# Mutations in a nanobody designed against a Pseudomonas DUF3757 protein

The target is a DUF3757 domain-containing protein from Pseudomonas.

Target sequence: MQKTLAASLAILTLALMGHAYGQDPVTIATCPAKDTITQEQMSDGGYSYKASGPAGGTWTGENEAATADYLQAVTFTSATYKDSTKAVICDYEGSGDAGIRLVLKAFQNWQAAQGTDWNGSSCENSVVNQCAFAYSTLAPAQ

Starting nanobody, numbered sequentially rather than by an antibody scheme: QVQLVESGGGLVQVGGSLRLSCVVSGSDFSSNDVGWYRQAPGKRREMVADIDVDGDTNYAGSVKGRFTISRDNAKKTSYLQMNNVKPEDTGVYYCRLRRYRTYWGQGTQVTVSS

Here is the predicted structure of the unmutated complex.
């Protein structure tokens, strides 16, 4: 190969050394868009909700007081990160009593994505991409 | 029917302390997450601190180490202890209660004077 690129190889090795000690793969995710949420009537009243999540996970939640129209009535309002369970909590609110909360747990190495409305562990925005976050893996249940 | 009443706001000198209270009625307080938010003139309302049903807390970076949120489920009350206040802490402070939907208080003014 090119021996005249010895200085270039030194630059490349520095770049590889940066990868070696700082490289955890990260994935960007958001709370589910409202139109991806499905509902199911619960046997003792109210509704359950789910949406496909990152890494094969599932966003889930329930509202015992919900009626069928809540899902159409709500919009995304906020995301929260809870460090004790490594969970992201997604809130959707509408007029009157309409409200839906979805949760997905076990995000390892959670971080707010750059250029978002996160302030610490809380993000207030009507657009899910403005509450995007990064994580390394979704841990299996332990 | 759900009511949130903030109190304890007022004028405080830079570096001073103030304790805000939020008394809740008309709900099952212990099943709700509680948050404190603030809004300065011309700015968006921002989270300051929250405490969930398990007692886990989160803080905005700008107040971490200076403010402490707590809750007393028997009194249906949340407290925000504000220590070492700065001019940028000036604003209207709102209590927020949430399980399925959000309830807001009317707010209490905090003014930090130099």
């Amino acid at each position: 190969m090119q021996k005249t690129l010895a200085a270039s190889l030194a630059i490349l090795t520095l770049a590889l050394m940066g990868h070696a000690y700082g490289q955890d793969p990260v994935t960007i995710a958001t709370c589910p868009a409202k139109d991806t949420i499905t509902q199911e009537q619960m046997s003792d009243g109210g509704y359950s909700y789910k949406a496909s999540g990152p890494a094969g996970g599932t966003w889930t939640g329930e509202n015992e007081a919900a009626t069928a129209d809540y899902l159409q009535a709500v919009t995304f309002t906020s995301a929260t990160y809870k460090d004790s369970t490594k969970a992201v909590i997604c809130d959707y609110e509408g007029s009157g009593d309409a409200g839906i909360r979805l949760v997905l747990k076990a995000f390892q190495n959670w971080q707010a994505a750059q250029g978002t409305d996160w302030n610490g562990s809380s993000c207030e925005n009507s657009v899910v991409n403005q509450c995007a976050f990064a994580y390394s893996t979704l841990a299996p249940a332990q | 029917q759900v009511q949130l009443v903030e109190s304890g706001g007022g004028l405080v000198q830079v570096g001073g302390s103030l304790r805000l209270s939020c008394v809740v009625s008309g709900s099952d307080f212990s099943s709700n997450d509680v948050g404190w938010y603030r809004q300065a003139p011309g700015k968006r309302r921002e989270m300051v601190a929250d405490i969930d049903v398990d007692g886990d807390t989160n803080y905005a970076g700008s107040v971490k180490g200076r403010f402490t949120i707590s809750r007393d489920n028997a009194k249906k009350t949340s407290y925000l202890q504000m220590n070492n206040v700065k001019p940028e802490d000036t604003g209207v402070y709102y209590c927020r209660l949430r399980r399925y939907r959000t309830y807001w208080g009317q707010g209490t003014q905090v003014t930090v004077s130099s």

All structures and binding effects described here are computed predictions, not measurements.

## Tyr59Phe, Arg98Glu and Arg101Tyr

The prediction is that phenylalanine in place of the binder's Tyr59, glutamate in place of Arg98 and tyrosine in place of Arg101 together weaken binding greatly. In the starting design, Arg98 forms salt bridges with target Asp91 and Glu93, binder Arg101 pairs with target Asp97, and Tyr59 only grazes target Gly120. The mutant cannot be placed reliably. Losing positive charge opposite these acids is a plausible cause, but no single mutation can be blamed. The starting design remains the current lead.

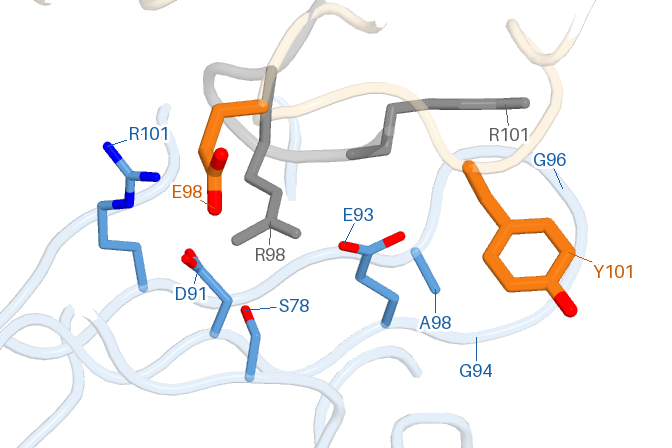
Arg101Tyr and Arg98Glu overlaid on the starting pose, with old side chains gray, new ones orange, and target residues, including Asp91, Glu93 and Arg101, blue. Throughout, dashed lines are the polar contacts of just the one model drawn; a bond that most other predictions lack is treated as absent in the text.

## Asp33Glu, Asp50Tyr and Asn58Arg

Relative to the current lead, glutamate in place of Asp33, tyrosine in place of Asp50 and arginine in place of Asn58 make the predicted interaction weaker. Asp33 in CDR1 pairs with the target's own Arg101, while in CDR2 Asp50 brushes target Ser122 and Asn58 hydrogen-bonds to target Ser121. Every replacement is larger, so crowding is possible, though the mutant has no dependable structure to show it.

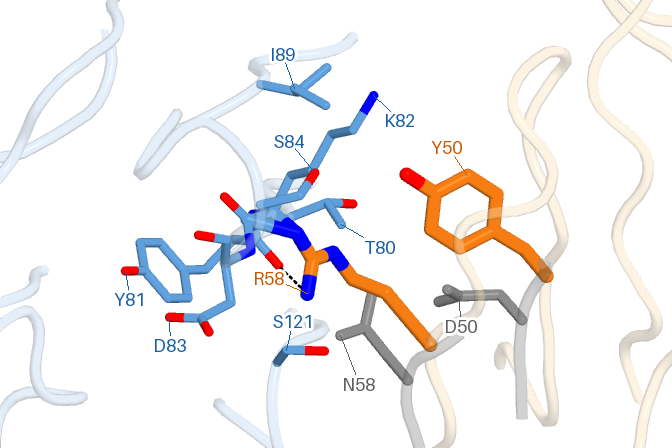
Asn58Arg and Asp50Tyr, with target residues including Lys82 and Ser121.

## Asn32Tyr and Arg101Phe

This mutant carries tyrosine in place of Asn32 and phenylalanine in place of Arg101, and its computed binding is weaker than the current lead's. Position 32 in CDR1 makes no lasting contact in either form. In CDR3, phenylalanine still rests against target Asp97, but loses the arginine's salt bridge to it and the hydrogen bond to the backbone of target Gly96. Packing alone appears to be a poor substitute beside this acidic loop.

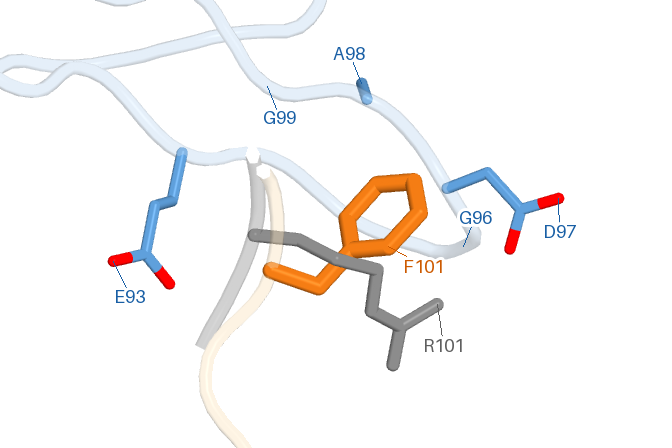
Binder Arg101Phe, with target Glu93, Gly96 and Asp97.

## Asn58Glu and Arg101Gly

Glutamate in place of Asn58, with glycine in place of binder Arg101: a large predicted impairment. No trustworthy complex emerges. Glycine has no side chain to reach target Asp97 and may loosen CDR3, while glutamate puts a charge where a neutral amide bonded to target Ser121. Either could contribute.

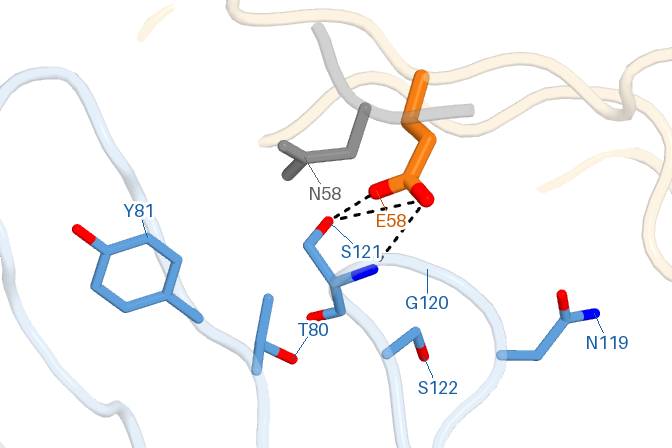
Asn58Glu, with target Asn119, Ser121 and Ser122.

## Tyr100Arg

One would expect the mutant with arginine in place of Tyr100 to bind more weakly than the current lead. This CDR3 tyrosine lies against target Asn63 and Glu64 and hydrogen-bonds to the latter. Arginine could in principle pair with that glutamate, yet the mutant finds no settled position. The site seems to suit an aromatic ring better than a flexible cation.

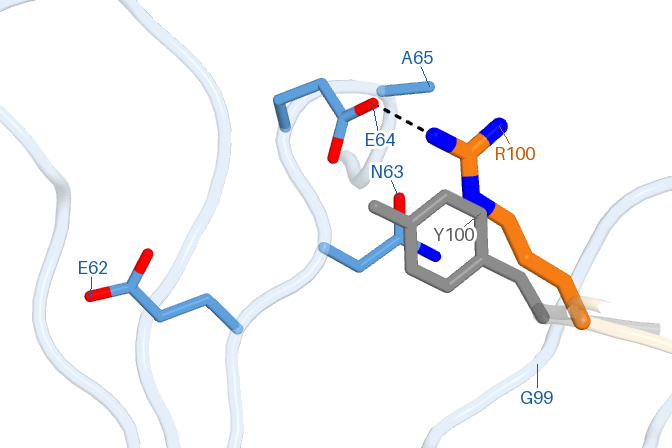
Tyr100Arg, with target Asn63, Glu64 and Ala65.

## Asp54Phe

The expectation is that phenylalanine in place of Asp54 weakens binding. In CDR2, Asp54 joins Asp52 and Asp56 in salt bridges to target Lys82. The mutant's placement is uncertain, but a phenyl ring cannot keep that ion pair, which may account for the loss.

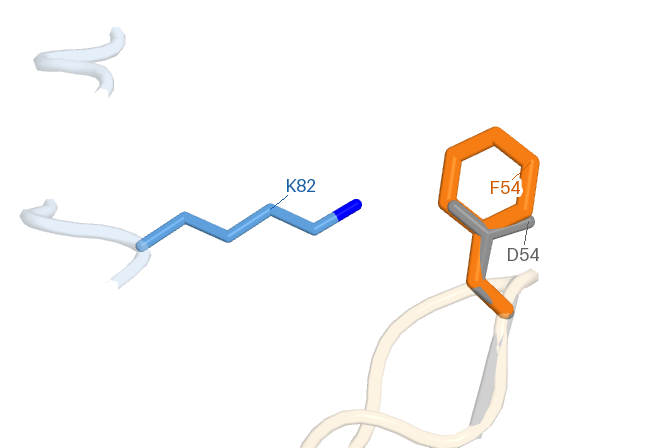
Asp54Phe superimposed on the starting pose, with target Lys82.

## Asp52Arg and Arg101Glu

Compared with the current lead, arginine in place of Asp52 and glutamate in place of binder Arg101 make the modelled interaction much weaker. Each reverses a charge in a salt bridge, the first opposite target Lys82 and the second opposite target Asp97. Repulsion is a reasonable inference, although no reliable arrangement is obtained. The starting design is still the current lead.

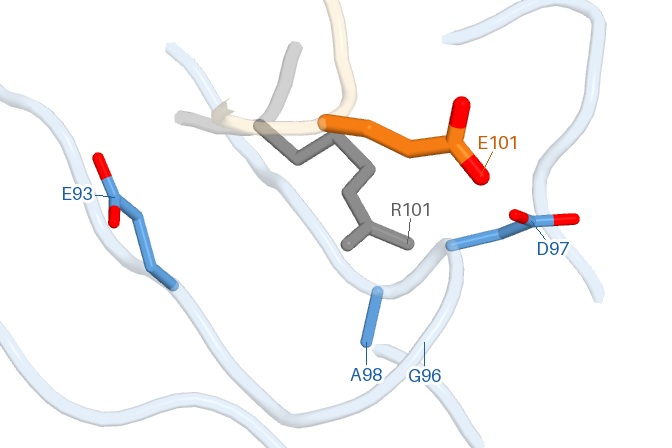
Binder Arg101Glu, with target Glu93, Gly96 and Asp97.

## Asp33Gln and Thr102Asn

This mutant carries glutamine in place of Asp33 and asparagine in place of Thr102, and its predicted binding is much stronger than the current lead's. Thr102 in CDR3 hydrogen-bonds to target Glu93 through side chain and backbone. Asparagine keeps those bonds and also reaches target Asp91, its amide being a good donor to carboxylates. Gln33 gives up the salt bridge to target Arg101 and merely skims target Lys82.

The nanobody also shifts. Framework Arg44 gains contacts with target Asp117 and Asn119, while Tyr37 leaves target Glu124 and Asp54 leaves target Lys82. The gain could come from either mutation or from the repositioning. Both mutations are carried forward in the new current lead.

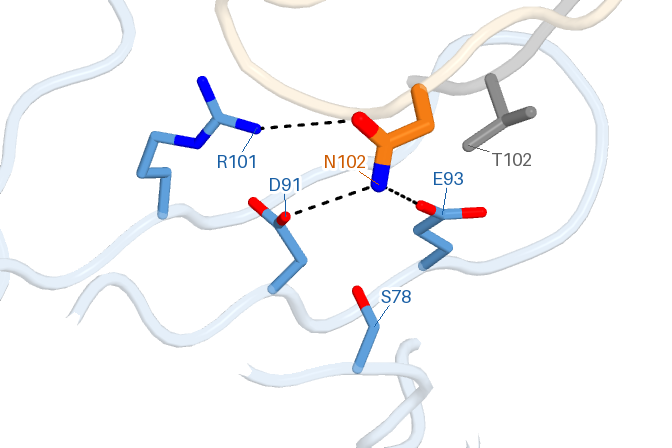
Thr102Asn, with target Ser78, Asp91, Glu93 and Arg101.

## Arg98Glu

Glutamate in place of Arg98: a predicted improvement. In the current lead, this CDR3 arginine bonds to target Thr80 and Asp91 but presses against target Arg101, a like charge. Glutamate forms a salt bridge with that target arginine instead. Turning repulsion into attraction apparently outweighs the costs: Asp52 loses target Lys82, Arg44 loses some contacts, and binder Arg96 now lies near target Arg101.

Glu98 is kept in the current lead. Its earlier appearance in a poor mutant came with other mutations and a different parent, a reminder that a combined result says little about each part.

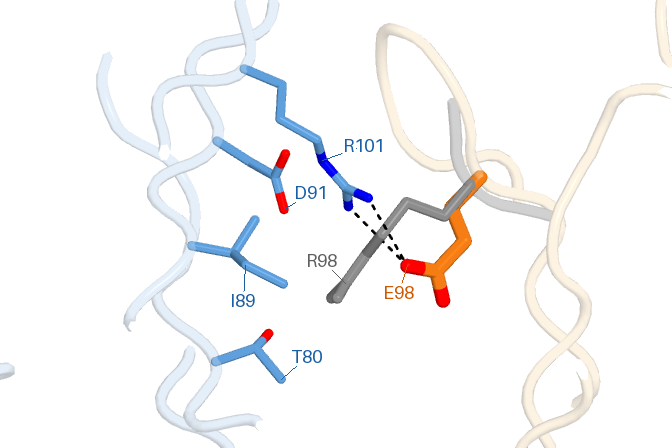
Arg98Glu, with target Thr80, Ile89, Asp91 and Arg101.

## Arg101Tyr

One would expect tyrosine in place of binder Arg101 to give far weaker binding than the current lead's. The arginine now forms a salt bridge with target Glu93, lies along target Asp97, and hydrogen-bonds to the target backbone at Gly94, Gly96 and Ala98. The mutant yields no credible complex. Tested alone, this mutation suggests that the site needs the charge and spread of donors that a guanidinium offers and a phenol lacks.

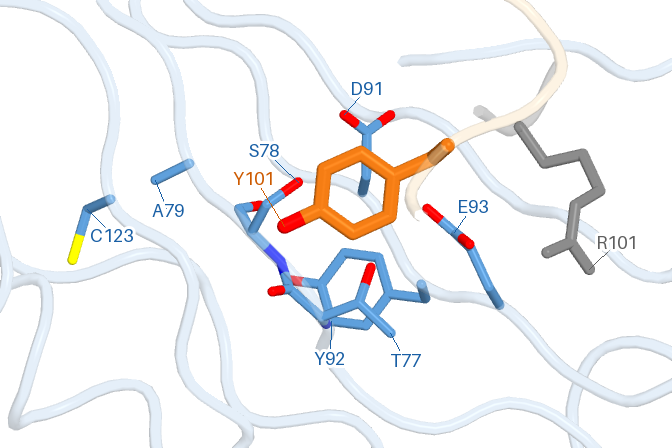
Binder Arg101Tyr overlaid on the lead's pose, with target Ser78, Asp91 and Glu93.

## Tyr100Phe and Arg101Tyr

The prediction is that phenylalanine in place of Tyr100 and tyrosine in place of binder Arg101 weaken binding sharply. Tyr100 contacts target Glu62 and Asn63 and hydrogen-bonds to target Glu64, and phenylalanine removes only its hydroxyl. The binding mode is unresolved, but Tyr101 is so damaging alone that little can be concluded about Phe100.

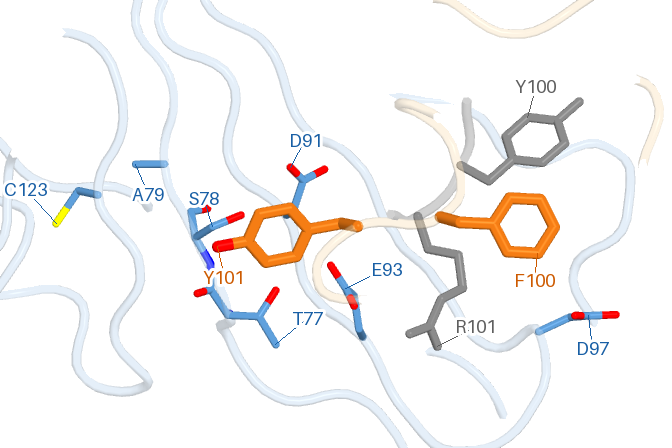
Binder Arg101Tyr and Tyr100Phe laid onto the lead's pose, with target Asp91, Glu93 and Asp97.

## Asn102Leu and Tyr103Arg

Relative to the current lead, leucine in place of Asn102 and arginine in place of Tyr103 make the computed interaction much weaker. Asn102 hydrogen-bonds to target Asp91, Glu93 and Arg101, and its CDR3 neighbour Tyr103 to target Asp97. Leucine's side chain can make none of these bonds. With no dependable structure, its effect cannot be separated from that of losing the tyrosine.

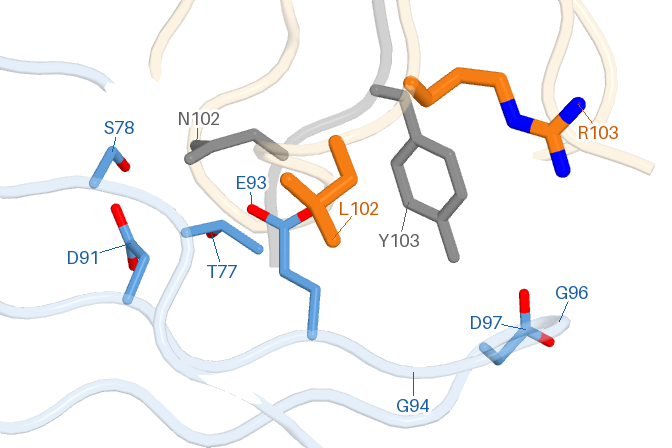
Asn102Leu and Tyr103Arg overlaid on the lead's pose, with target Asp91, Glu93 and Asp97.

## Arg96Gly

Here the mutant has glycine in place of Arg96, and its predicted binding is far weaker than the current lead's. The contacts do not explain this: the arginine's only apparent interaction is an unfavorable approach to target Arg101, and the mutant cannot be positioned with confidence. Arg96 may instead support the shape of CDR3.

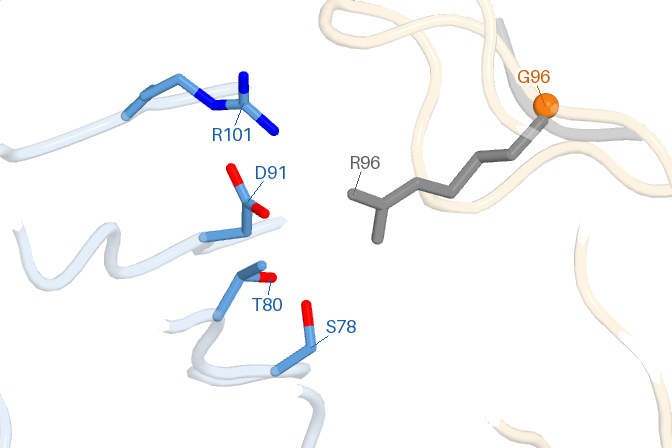
Arg96Gly superimposed on the lead's pose, with target Thr80, Asp91 and Arg101.

## Asn32Ser, Arg96Gln and Tyr100Phe

Serine in place of Asn32, glutamine in place of Arg96 and phenylalanine in place of Tyr100: a large predicted impairment. Asn32 has no steady partner on the target, and Phe100 keeps the ring that meets target Asn63. The mutant's geometry is uncertain, but suspicion falls on position 96, where glycine also fares badly.

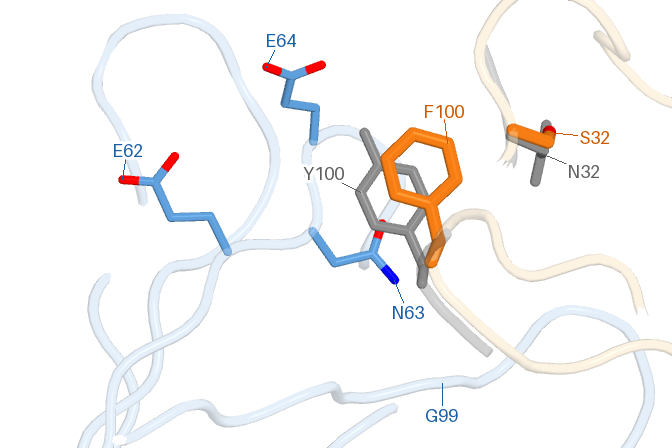
Tyr100Phe and Asn32Ser laid onto the lead's pose, with target Glu62, Asn63 and Glu64.

## Glu98Leu and Arg101Tyr

One would expect the mutant with leucine in place of Glu98 and tyrosine in place of Arg101 to bind far more weakly than the current lead. No convincing complex is found. Leucine cannot keep the salt bridge to target Arg101, but losing the binder arginine that grips target Glu93 could explain the result by itself.

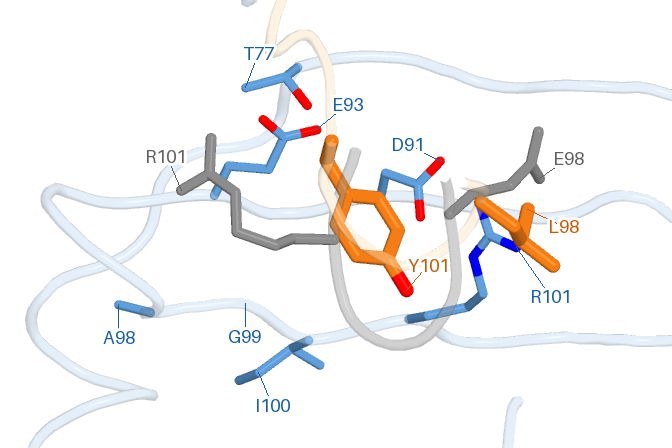
Binder Arg101Tyr and Glu98Leu overlaid on the lead's pose, with target Asp91, Glu93 and Arg101.

## Asn32Ser, Glu98His and Tyr100Phe

The expectation is that serine in place of Asn32, histidine in place of Glu98 and phenylalanine in place of Tyr100 strengthen binding. His98 trades the salt bridge with target Arg101 for a hydrogen bond and close packing, both of which an imidazole can offer a guanidinium. Phe100 loses the hydrogen bonds to target Glu64 and the backbone of target Ile100, and settles against target Asn63, Glu64 and Ala65. Ser32, like the asparagine, makes no steady contact.

No mutation earns the credit alone, and all three pass into the current lead. That Ser32 and Phe100 are tolerated here adds to the case against Gln96, which accompanied them earlier.

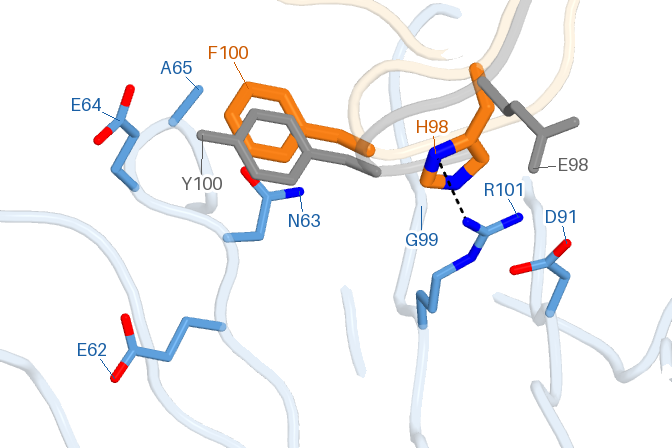
Tyr100Phe and Glu98His, with target Asn63, Glu64, Ala65 and Arg101.

## Phe100Leu and Tyr103His

Against the current lead, leucine in place of Phe100 and histidine in place of Tyr103 make the modelled interaction much weaker. Leucine lacks the flat ring that covers target Asn63 to Ala65, and histidine may be too short to keep the hydrogen bond to target Asp97. Both explanations are tentative, since the mutant has no well-defined placement, and neither mutation is kept.

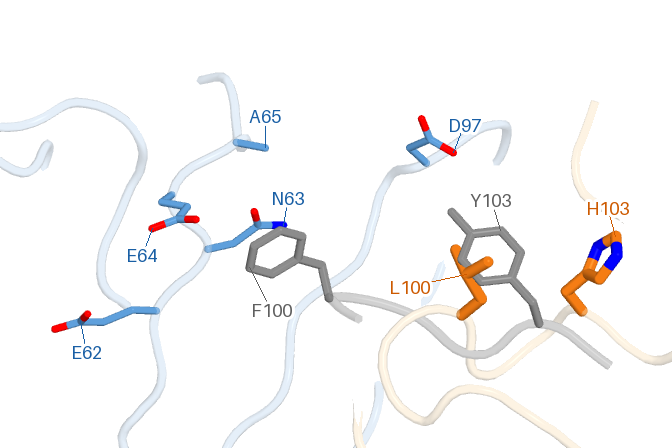
Phe100Leu and Tyr103His overlaid on the lead's pose, with target Asn63, Glu64 and Asp97.

## What this target wants from a binder

The best design carries Ser32, Gln33, His98, Phe100 and Asn102, and is predicted to bind far better than the starting nanobody, with a confidently modelled interface.

Final sequence: QVQLVESGGGLVQVGGSLRLSCVVSGSDFSSSQVGWYRQAPGKRREMVADIDVDGDTNYAGSVKGRFTISRDNAKKTSYLQMNNVKPEDTGVYYCRLHRFRNYWGQGTQVTVSS

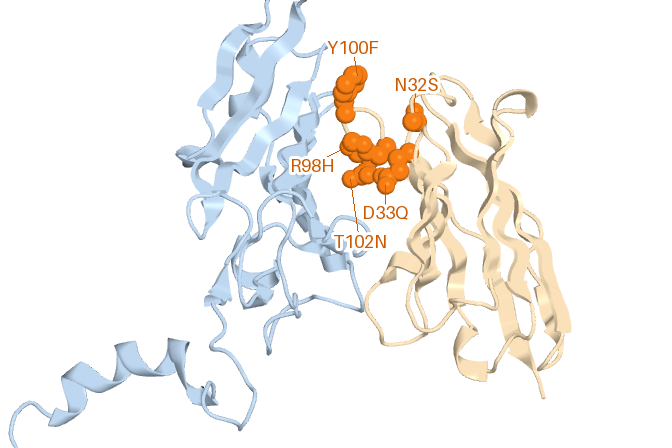
The whole final complex, with the target pale blue, the binder pale orange and side chains that differ from the start as orange spheres.

The predictions favor an interface carried by CDR3. The target's acidic patch at Asp91, Glu93 and Asp97 is best met by hydrogen-bond donors: arginine at binder position 101, asparagine at 102 and tyrosine at 103. The target's Arg101 interrupts that patch, so glutamate or histidine appears to suit binder position 98 better than arginine. An aromatic ring at 100 covers target Asn63 to Ala65, with no apparent need for a hydroxyl, while binder Arg99 pairs with target Glu64. Around this core, Gln33 bonds to target Arg101, and framework Arg44 and Arg45 pair with target Asp117 and Glu124.

The predictions most clearly disfavor replacing the binder's Arg101 or Arg96, even though the contacts of Arg96 look dispensable. They also argue against a nonaromatic residue at 100 and, on the evidence of combined mutations only, against leucine at 102 or the loss of Tyr103.